The starting design is a 75-residue minibinder that lays its second and third helices against a largely helical face of its target, a bacterial four helix bundle protein. All structures and binding outcomes described here are computed predictions, not measurements.

Target sequence: MSGNSVKDYKDLIVWQRGIVLVKRIYQLTQNFPAEEKFGLISQMRRAAVSIPSNIAEGQARHTTQQFIQFLSIAEGSIAELDTQLIVAVELGYCTKAESNDSFVLITELRKMLSTLRKKLSH

Starting design: MSLNKEESEAQLQQAVDDFEAASAGASPSEKVRLAVATFRRLIETFVRHDGPEDEEPVLSFLPKQYYRLLELAHQ

Predicted starting complex, target first:
């Protein structure tokens, strides 16, 4: 495996943290009411998957500008998921304690993506 | 249905092997589309893996397959 640049390494870490968040959201939402199967459950899972998916798509594209664009899309999905998780707690589908690890990951990813996107933009 | 470590690693490797076969001779834009679909398979496999996030396949095998996929997509 060639290349051990700081950029490549941080890109991989961001993607991996996104993957962990997806798993946490799938685990969390499996206890939500069945009535939400095609509502909040589906929406949260889709938003969660979109985060690492857009990071990966940006990486597979060929220009830095395209990578920046896909990172921006991933940041939007983080914001969407954050709101959906707040709503899930407010509706009583999960507790604040049950959701804490997911909120921590969301905060971590938002910071990492912002830092990476700014670095790439100069 | 959950997957153990060996099942997870086998499915992760199979996803990228399938990508390599399907993308042979494909245009660059087709390779990107196929790669995106394959990333989704990696995510779905990891979601089904029954184990801590800080152990295999997460620590080394998943990153290896992700990096391999990126290398193939850029060929």
């Amino acid at each position: 495996m060639s290349g051990n640049s700081v950029k490549d390494y941080k890109d991989l870490i961001v993607w991996q943290r996104g993957i962990v968040l997806v798993k946490r959201i799938y685990q969390l939402t499996q206890n939500f009411p069945a009535e939400e199967k095609f509502g909040l459950i589906s929406q949260m899972r889709r938003a969660a998957v979109s985060i690492p998916s857009n990071i990966a798509e940006g990486q597979a594209r060929h220009t830095t500008q395209q990578f920046i664009q896909f990172l921006s899309i991933a940041e939007g999905s983080i914001a969407e998921l954050d709101t959906q998780l707040i709503v899930a707690v407010e509706l009583g589908y999960c507790t604040k304690a049950e959701s804490n690890d997911s909120f921590v990951l969301i905060t971590e990813l938002r910071k990492m993506l912002s830092t990476l996107r700014k670095k790439l933009s100069h | 249905m959950s997957l153990n470590k060996e099942e997870s690693e086998a499915q992760l490797q199979q996803a990228v092997d399938d990508f390599e076969a399907a993308s042979a001779g494909a245009s660059p834009s087709e390779k990107v589309r196929l790669a995106v679909a394959t990333f989704r398979r990696l995510i779905e496999t990891f979601v089904r893996h029954d184990g801590p996030e800080d152990e295999e396949p997460v620590l080394s095998f998943l990153p290896k397959q992700y990096y391999r996929l990126l290398e193939l997509a850029h060929q």

Along binder helix 2, V32, V36 and F39 rest on target R61, E57 and A56, respectively. Binder I43, F46 and V47 cover a mostly nonpolar patch that includes target I19, V20, V22, Y26 and P52, and H49 in the following loop makes a backbone hydrogen bond to target K23. Helix 3 sets L62, P63 and Y66 against the target surface around L12, W15 and Q16, while binder L70 and H74 reach target Q59 and A60. Each step makes one edit to the template, meaning the best design so far, and is judged against it.

On a quick computational pass, I43Q seems to hurt binding badly. Binder I43 sits against target I19, V22 and P52, and with glutamine there the binder cannot be placed reliably. A polar amide is probably costly to bury among side chains that offer it no hydrogen bonds. The starting design remains the template.

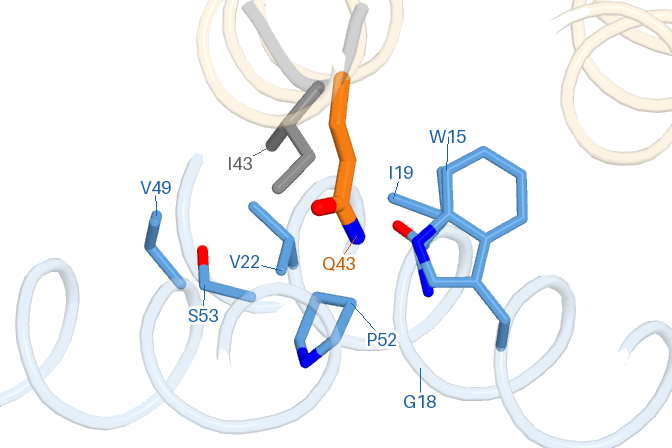
I43Q overlaid on the template's pose, with the old side chain in gray, the new one in orange, and target residues including I19, V22 and P52 in blue. Here and below, any dashes link polar atoms that lie close in one sampled model; only those that persist from model to model count as bonds in the text.

H74T is predicted to weaken binding to the target greatly. Binder H74 hydrogen bonds to the backbone of target Q59 and A60 and leans on A60, whereas the variant has no dependable pose. Threonine can also form hydrogen bonds, but may be too short to reach this end of the target helix. H74 stays.

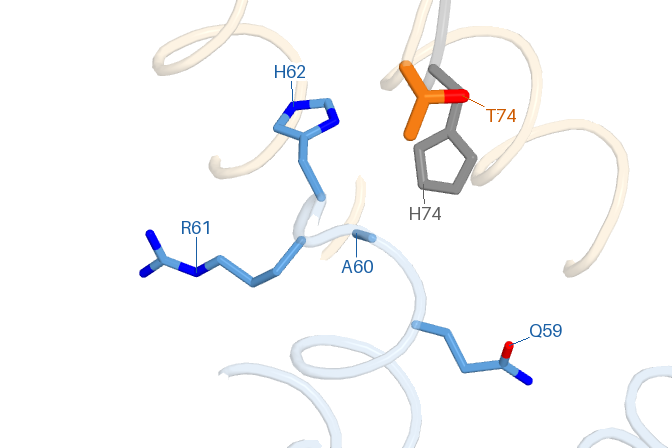
H74T overlaid on the template's pose, beside target Q59, A60, R61 and H62.

Following F39A, the target is expected to be bound better than by the template. Binder F39 rests on target A56, while alanine only grazes target W15 and A56. Elsewhere, binder R40 gains contact with target V49 and binder L42 with target W15, although binder P63 loses target L12. Removing the ring plausibly lets helix 2 settle more closely. This variant becomes the template.

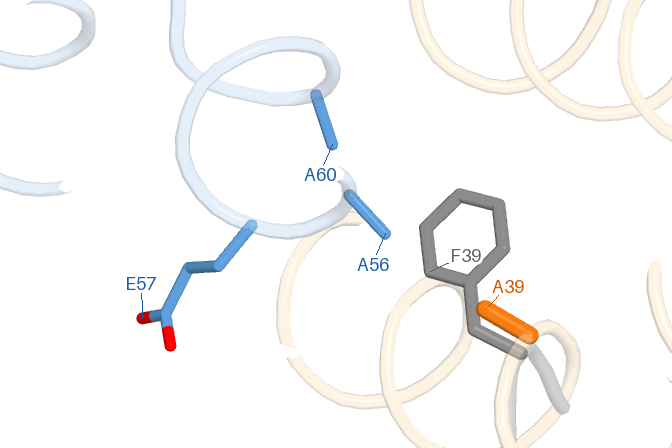
F39A with target A56, E57 and A60.

The modelled consequence of L62A is much weaker binding. In this template, binder L62 lies against target W15 and I19, and trimming it to alanine leaves no trustworthy placement of the binder. The helix as it sits here may depend on that nonpolar contact. The edit is not carried into the next step.

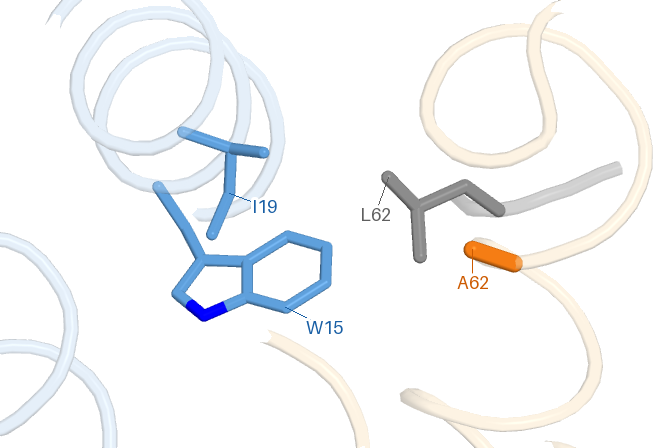
L62A with target W15 and I19.

Variant P63G, assessed against the target, shows a predicted gain in affinity. Binder P63 only brushes target Y9 and Q16, and glycine is similarly peripheral to target L12 and Q16. Farther away, binder H49 gains a hydrogen bond to target K23. Replacing a rigid proline may let helix 3 adjust its backbone, since the local contacts explain little. The template now carries F39A and P63G.

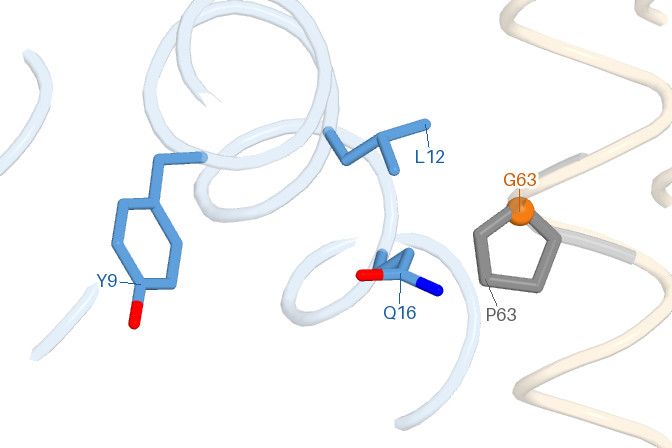
P63G with target Y9, L12 and Q16.

A first look at Y66A suggests a large drop in predicted binding. Binder Y66 fits against target L12, W15, A56 and Q59 and hydrogen bonds to Q59. Alanine retains only the W15 contact, and the hydrogen bond just gained between binder H49 and target K23 disappears. A methyl group appears too small to bridge the two target helices as the ring does, so Y66 is retained.

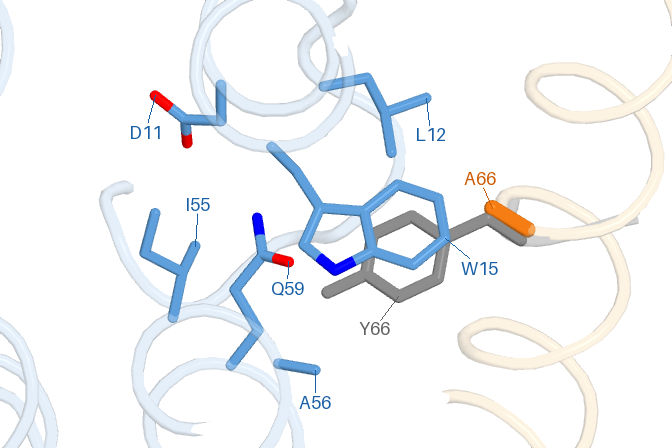
Y66A among target residues including L12, W15, A56 and Q59.

L62A, applied to the template that now contains G63, strengthens predicted binding to the target. Leucine's packing against target W15 and I19 dwindles to a light touch with alanine. Binder L59 now meets target I19, while binder I43 loses that contact. Only P63G distinguishes this background from the one in which the same edit fares so poorly, suggesting that a freer backbone lets L59 take over part of the packing. L62A joins the template.

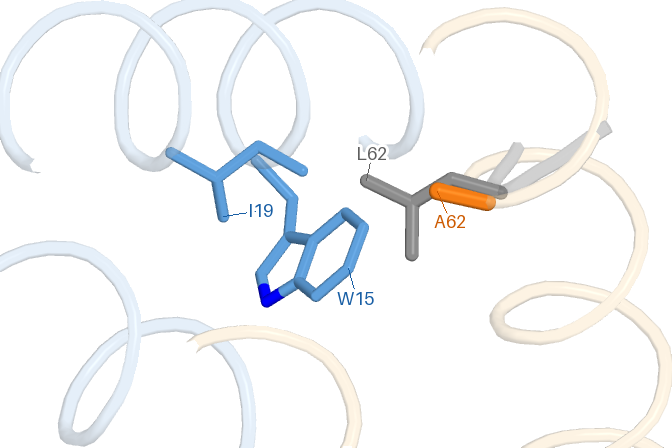
L62A beside target W15 and I19.

With Y66P, the target is expected to be bound far less well than by the template. The edit removes the ring that spans target L12, W15, A56 and Q59, along with the hydroxyl available for hydrogen bonding, and no reliable complex emerges. Proline also lacks a backbone amide hydrogen and may distort helix 3. The template keeps its tyrosine.

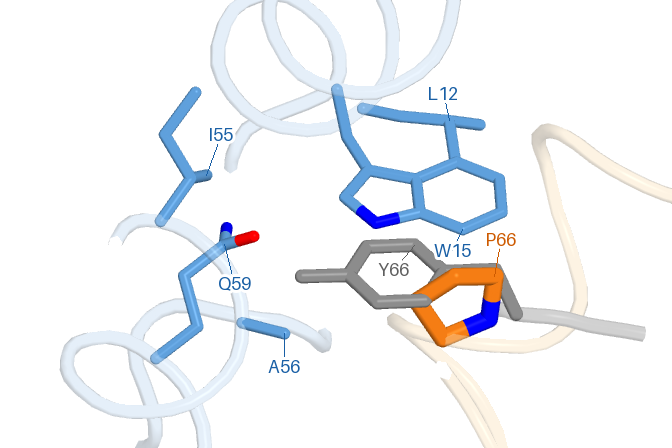
Y66P overlaid on the template's pose, near target L12, W15, A56 and Q59.

The computed result of H49F is essentially preserved binding. Histidine and phenylalanine both make the backbone hydrogen bond from this binder loop to target K23, consistent with an interaction that depends little on the side chain. Binder L70 also picks up target V6, without evident benefit. The template is unchanged.

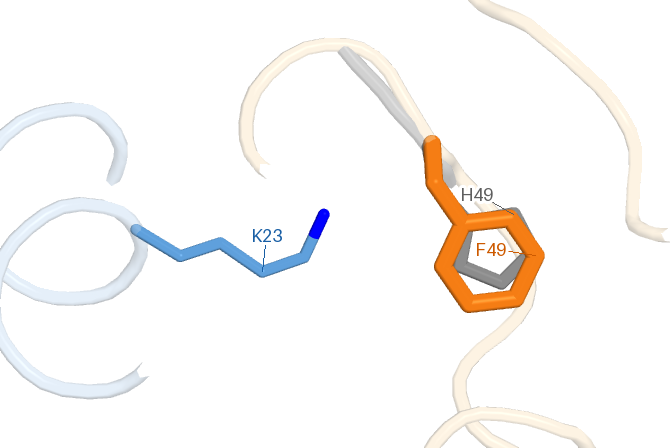
H49F with target K23.

Variant F46I shows a large loss in predicted affinity. Binder F46 covers target I19, V20 and K23, whereas isoleucine packs only against I19 and makes a backbone hydrogen bond to K23. Its neighbours rearrange: binder I43 gains target I19 and V49, but binder I43 and V47 both lose target V22, and binder L59 loses its packing on target Q16. Hydrophobicity alone seems insufficient without the reach and flat face of the ring. F46 stays.

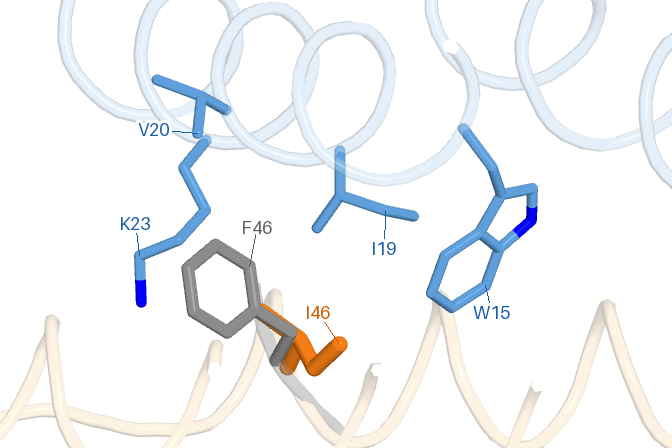
F46I with target W15, I19, V20 and K23.

On a quick pass, E55D seems neutral for predicted binding. Binder E55 forms salt bridges with target K23 and R24, while the shorter aspartate holds no consistent contact with the target. These charge pairs may contribute little net energy, as is common where water competes for them. The template keeps E55.

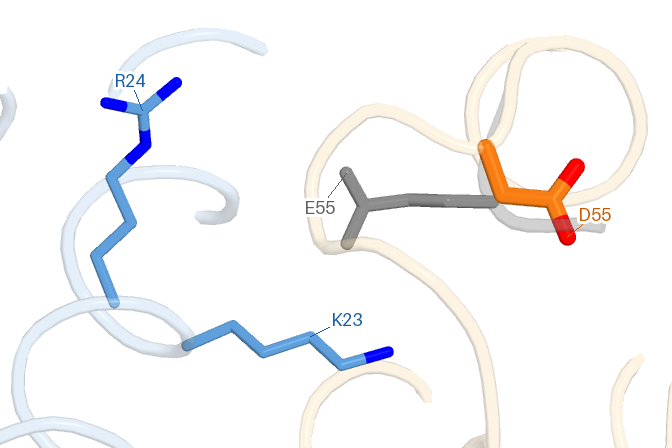
E55D with target K23 and R24.

L59F is predicted to weaken binding to the target. Like leucine, phenylalanine contacts target Q16 and V20 and makes the backbone hydrogen bond to Q16, but it gives up target I19. A new contact between binder L70 and target V6 does not make up the difference. The rigid ring probably fits less well beside I19 than the branched leucine, which is retained.

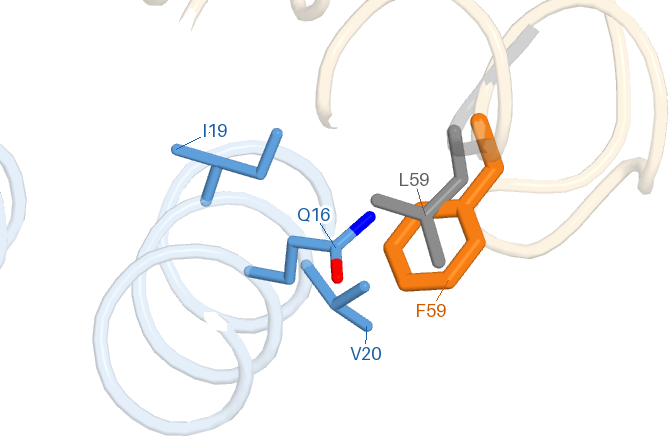
L59F with target Q16, I19 and V20.

After L70D, the target is expected to be held much more weakly than by the template. Binder L70 rests against target Q59, and the aspartate variant has no credible docked position. A short, charged side chain presumably offers too little nonpolar surface and is costly to remove from water. The edit is dropped.

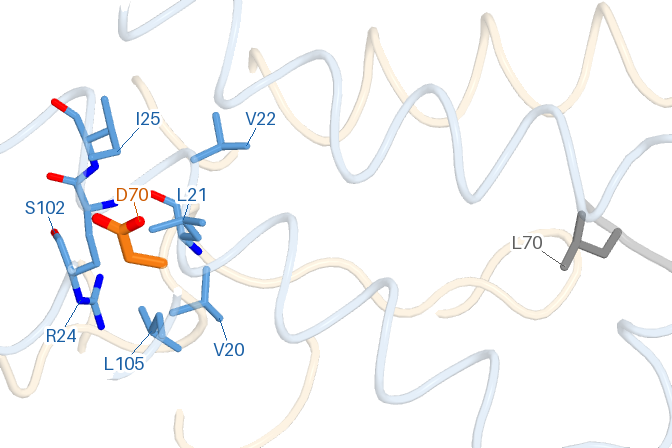
L70D overlaid on the template's pose, with target residues including V20, L21, V22 and R24.

The predicted consequence of I43E is severely weakened binding. Binder I43 now sits on target V22 and P52, and glutamate leaves the binder's placement uncertain. Together with I43Q, this suggests that the nonpolar patch accepts a polar side chain poorly, whether neutral or charged. I43 remains in the template.

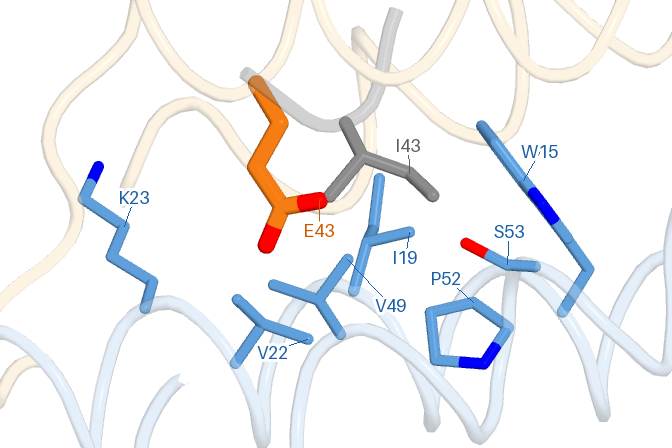
I43E overlaid on the template's pose, near target I19, V22, V49 and P52.

Variant A62Q, modelled against the target, shows a steep loss in affinity. Binder A62 only skims target W15 and I19, yet glutamine in its place yields no reliable pose. Size alone is an unlikely cause, because earlier templates accommodate leucine here. A polar amide beside these nonpolar side chains is the more plausible problem, and alanine is kept.

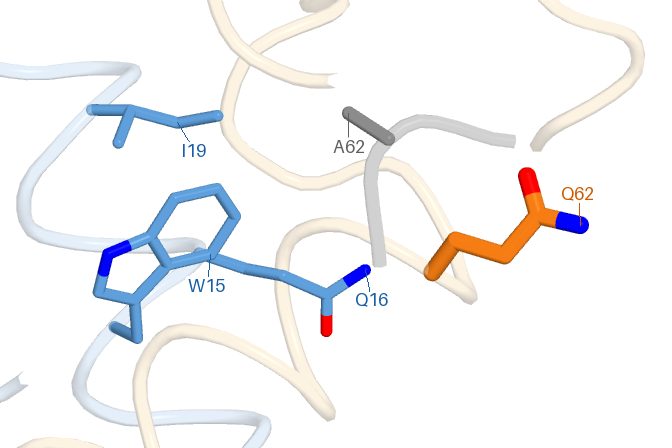
A62Q overlaid on the template's pose, beside target W15, Q16 and I19.

At first pass, F46Q appears to hurt predicted binding severely. Where phenylalanine lies across target I19, V20 and K23, glutamine makes only a glancing contact with K23. The binder shifts on the target, and binder V47 loses target V22. As with F46I, the result suggests that the broad ring helps to seat helix 2. The template keeps F46.

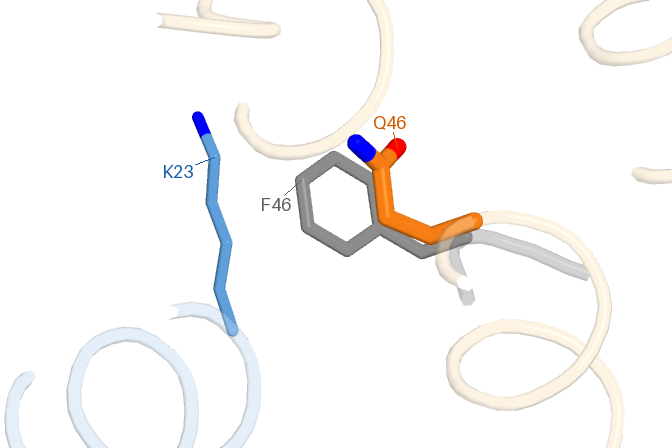
F46Q beside target K23, with the template binder overlaid on the variant's pose.

L42F leaves predicted binding to the target about the same. Both side chains rest on target W15, and binder L70 gains a contact with target V6. The position seems to accept either an aliphatic or an aromatic group, with no clear reward for the larger one. L42 is retained.

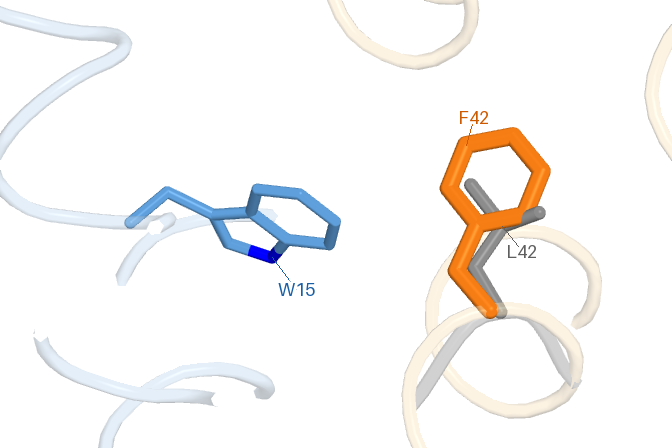
L42F with target W15.

Following Y66H, the target is expected to be bound less well than by the template. Histidine keeps the contacts with target L12, W15 and A56 and the hydrogen bond to target Q59, but no longer packs against Q59. Binder I43 regains target I19. The smaller, more polar ring seems to replace tyrosine only in part, which fits a milder penalty than with alanine or proline. Y66 stays.

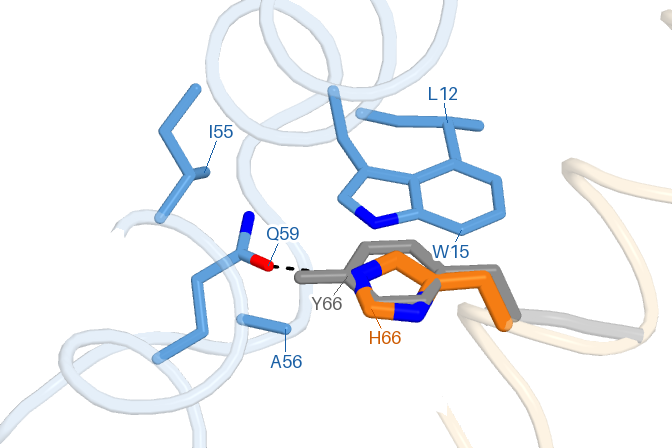
Y66H with target L12, W15, I55, A56 and Q59.

The best design overall carries F39A, L62A and P63G. It is predicted to bind far better than the starting design, and its interface is modelled with confidence.

Final design: MSLNKEESEAQLQQAVDDFEAASAGASPSEKVRLAVATARRLIETFVRHDGPEDEEPVLSFAGKQYYRLLELAHQ

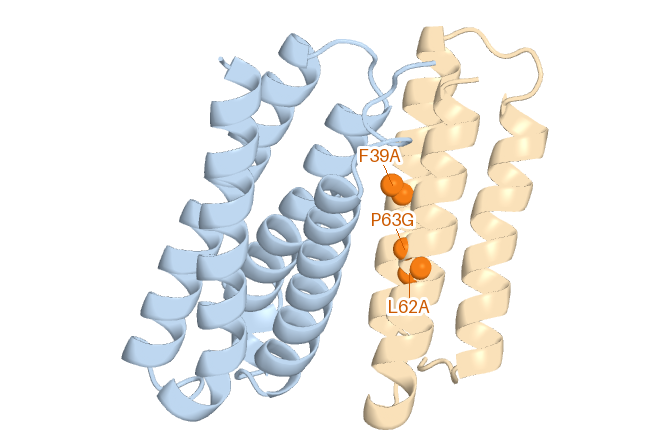
The whole final complex, with the target in pale blue, the binder in pale orange, and the side chains that differ from the start as orange spheres.

For this target, the predictions favor nonpolar side chains of the appropriate shape over the patch formed by target I19, V20, V22 and P52. On the binder, that means isoleucine over a polar residue at 43, phenylalanine over isoleucine or glutamine at 46, and leucine over phenylalanine at 59. Further along helix 3, they favor tyrosine at 66 to span target L12, W15, A56 and Q59, leucine at 70 against target Q59, and histidine at 74 to reach that residue's backbone.

Between these anchors, the predictions favor small binder residues: alanine at 39, glycine over proline at 63, and alanine at 62, though the last helps only with G63 in place. Binder positions 42, 49 and 55 tolerate the single alternative tested at each. The changes to avoid are polar or charged side chains at binder 43, 46, 62 and 70, a smaller residue or proline at 66, and the shorter threonine at 74.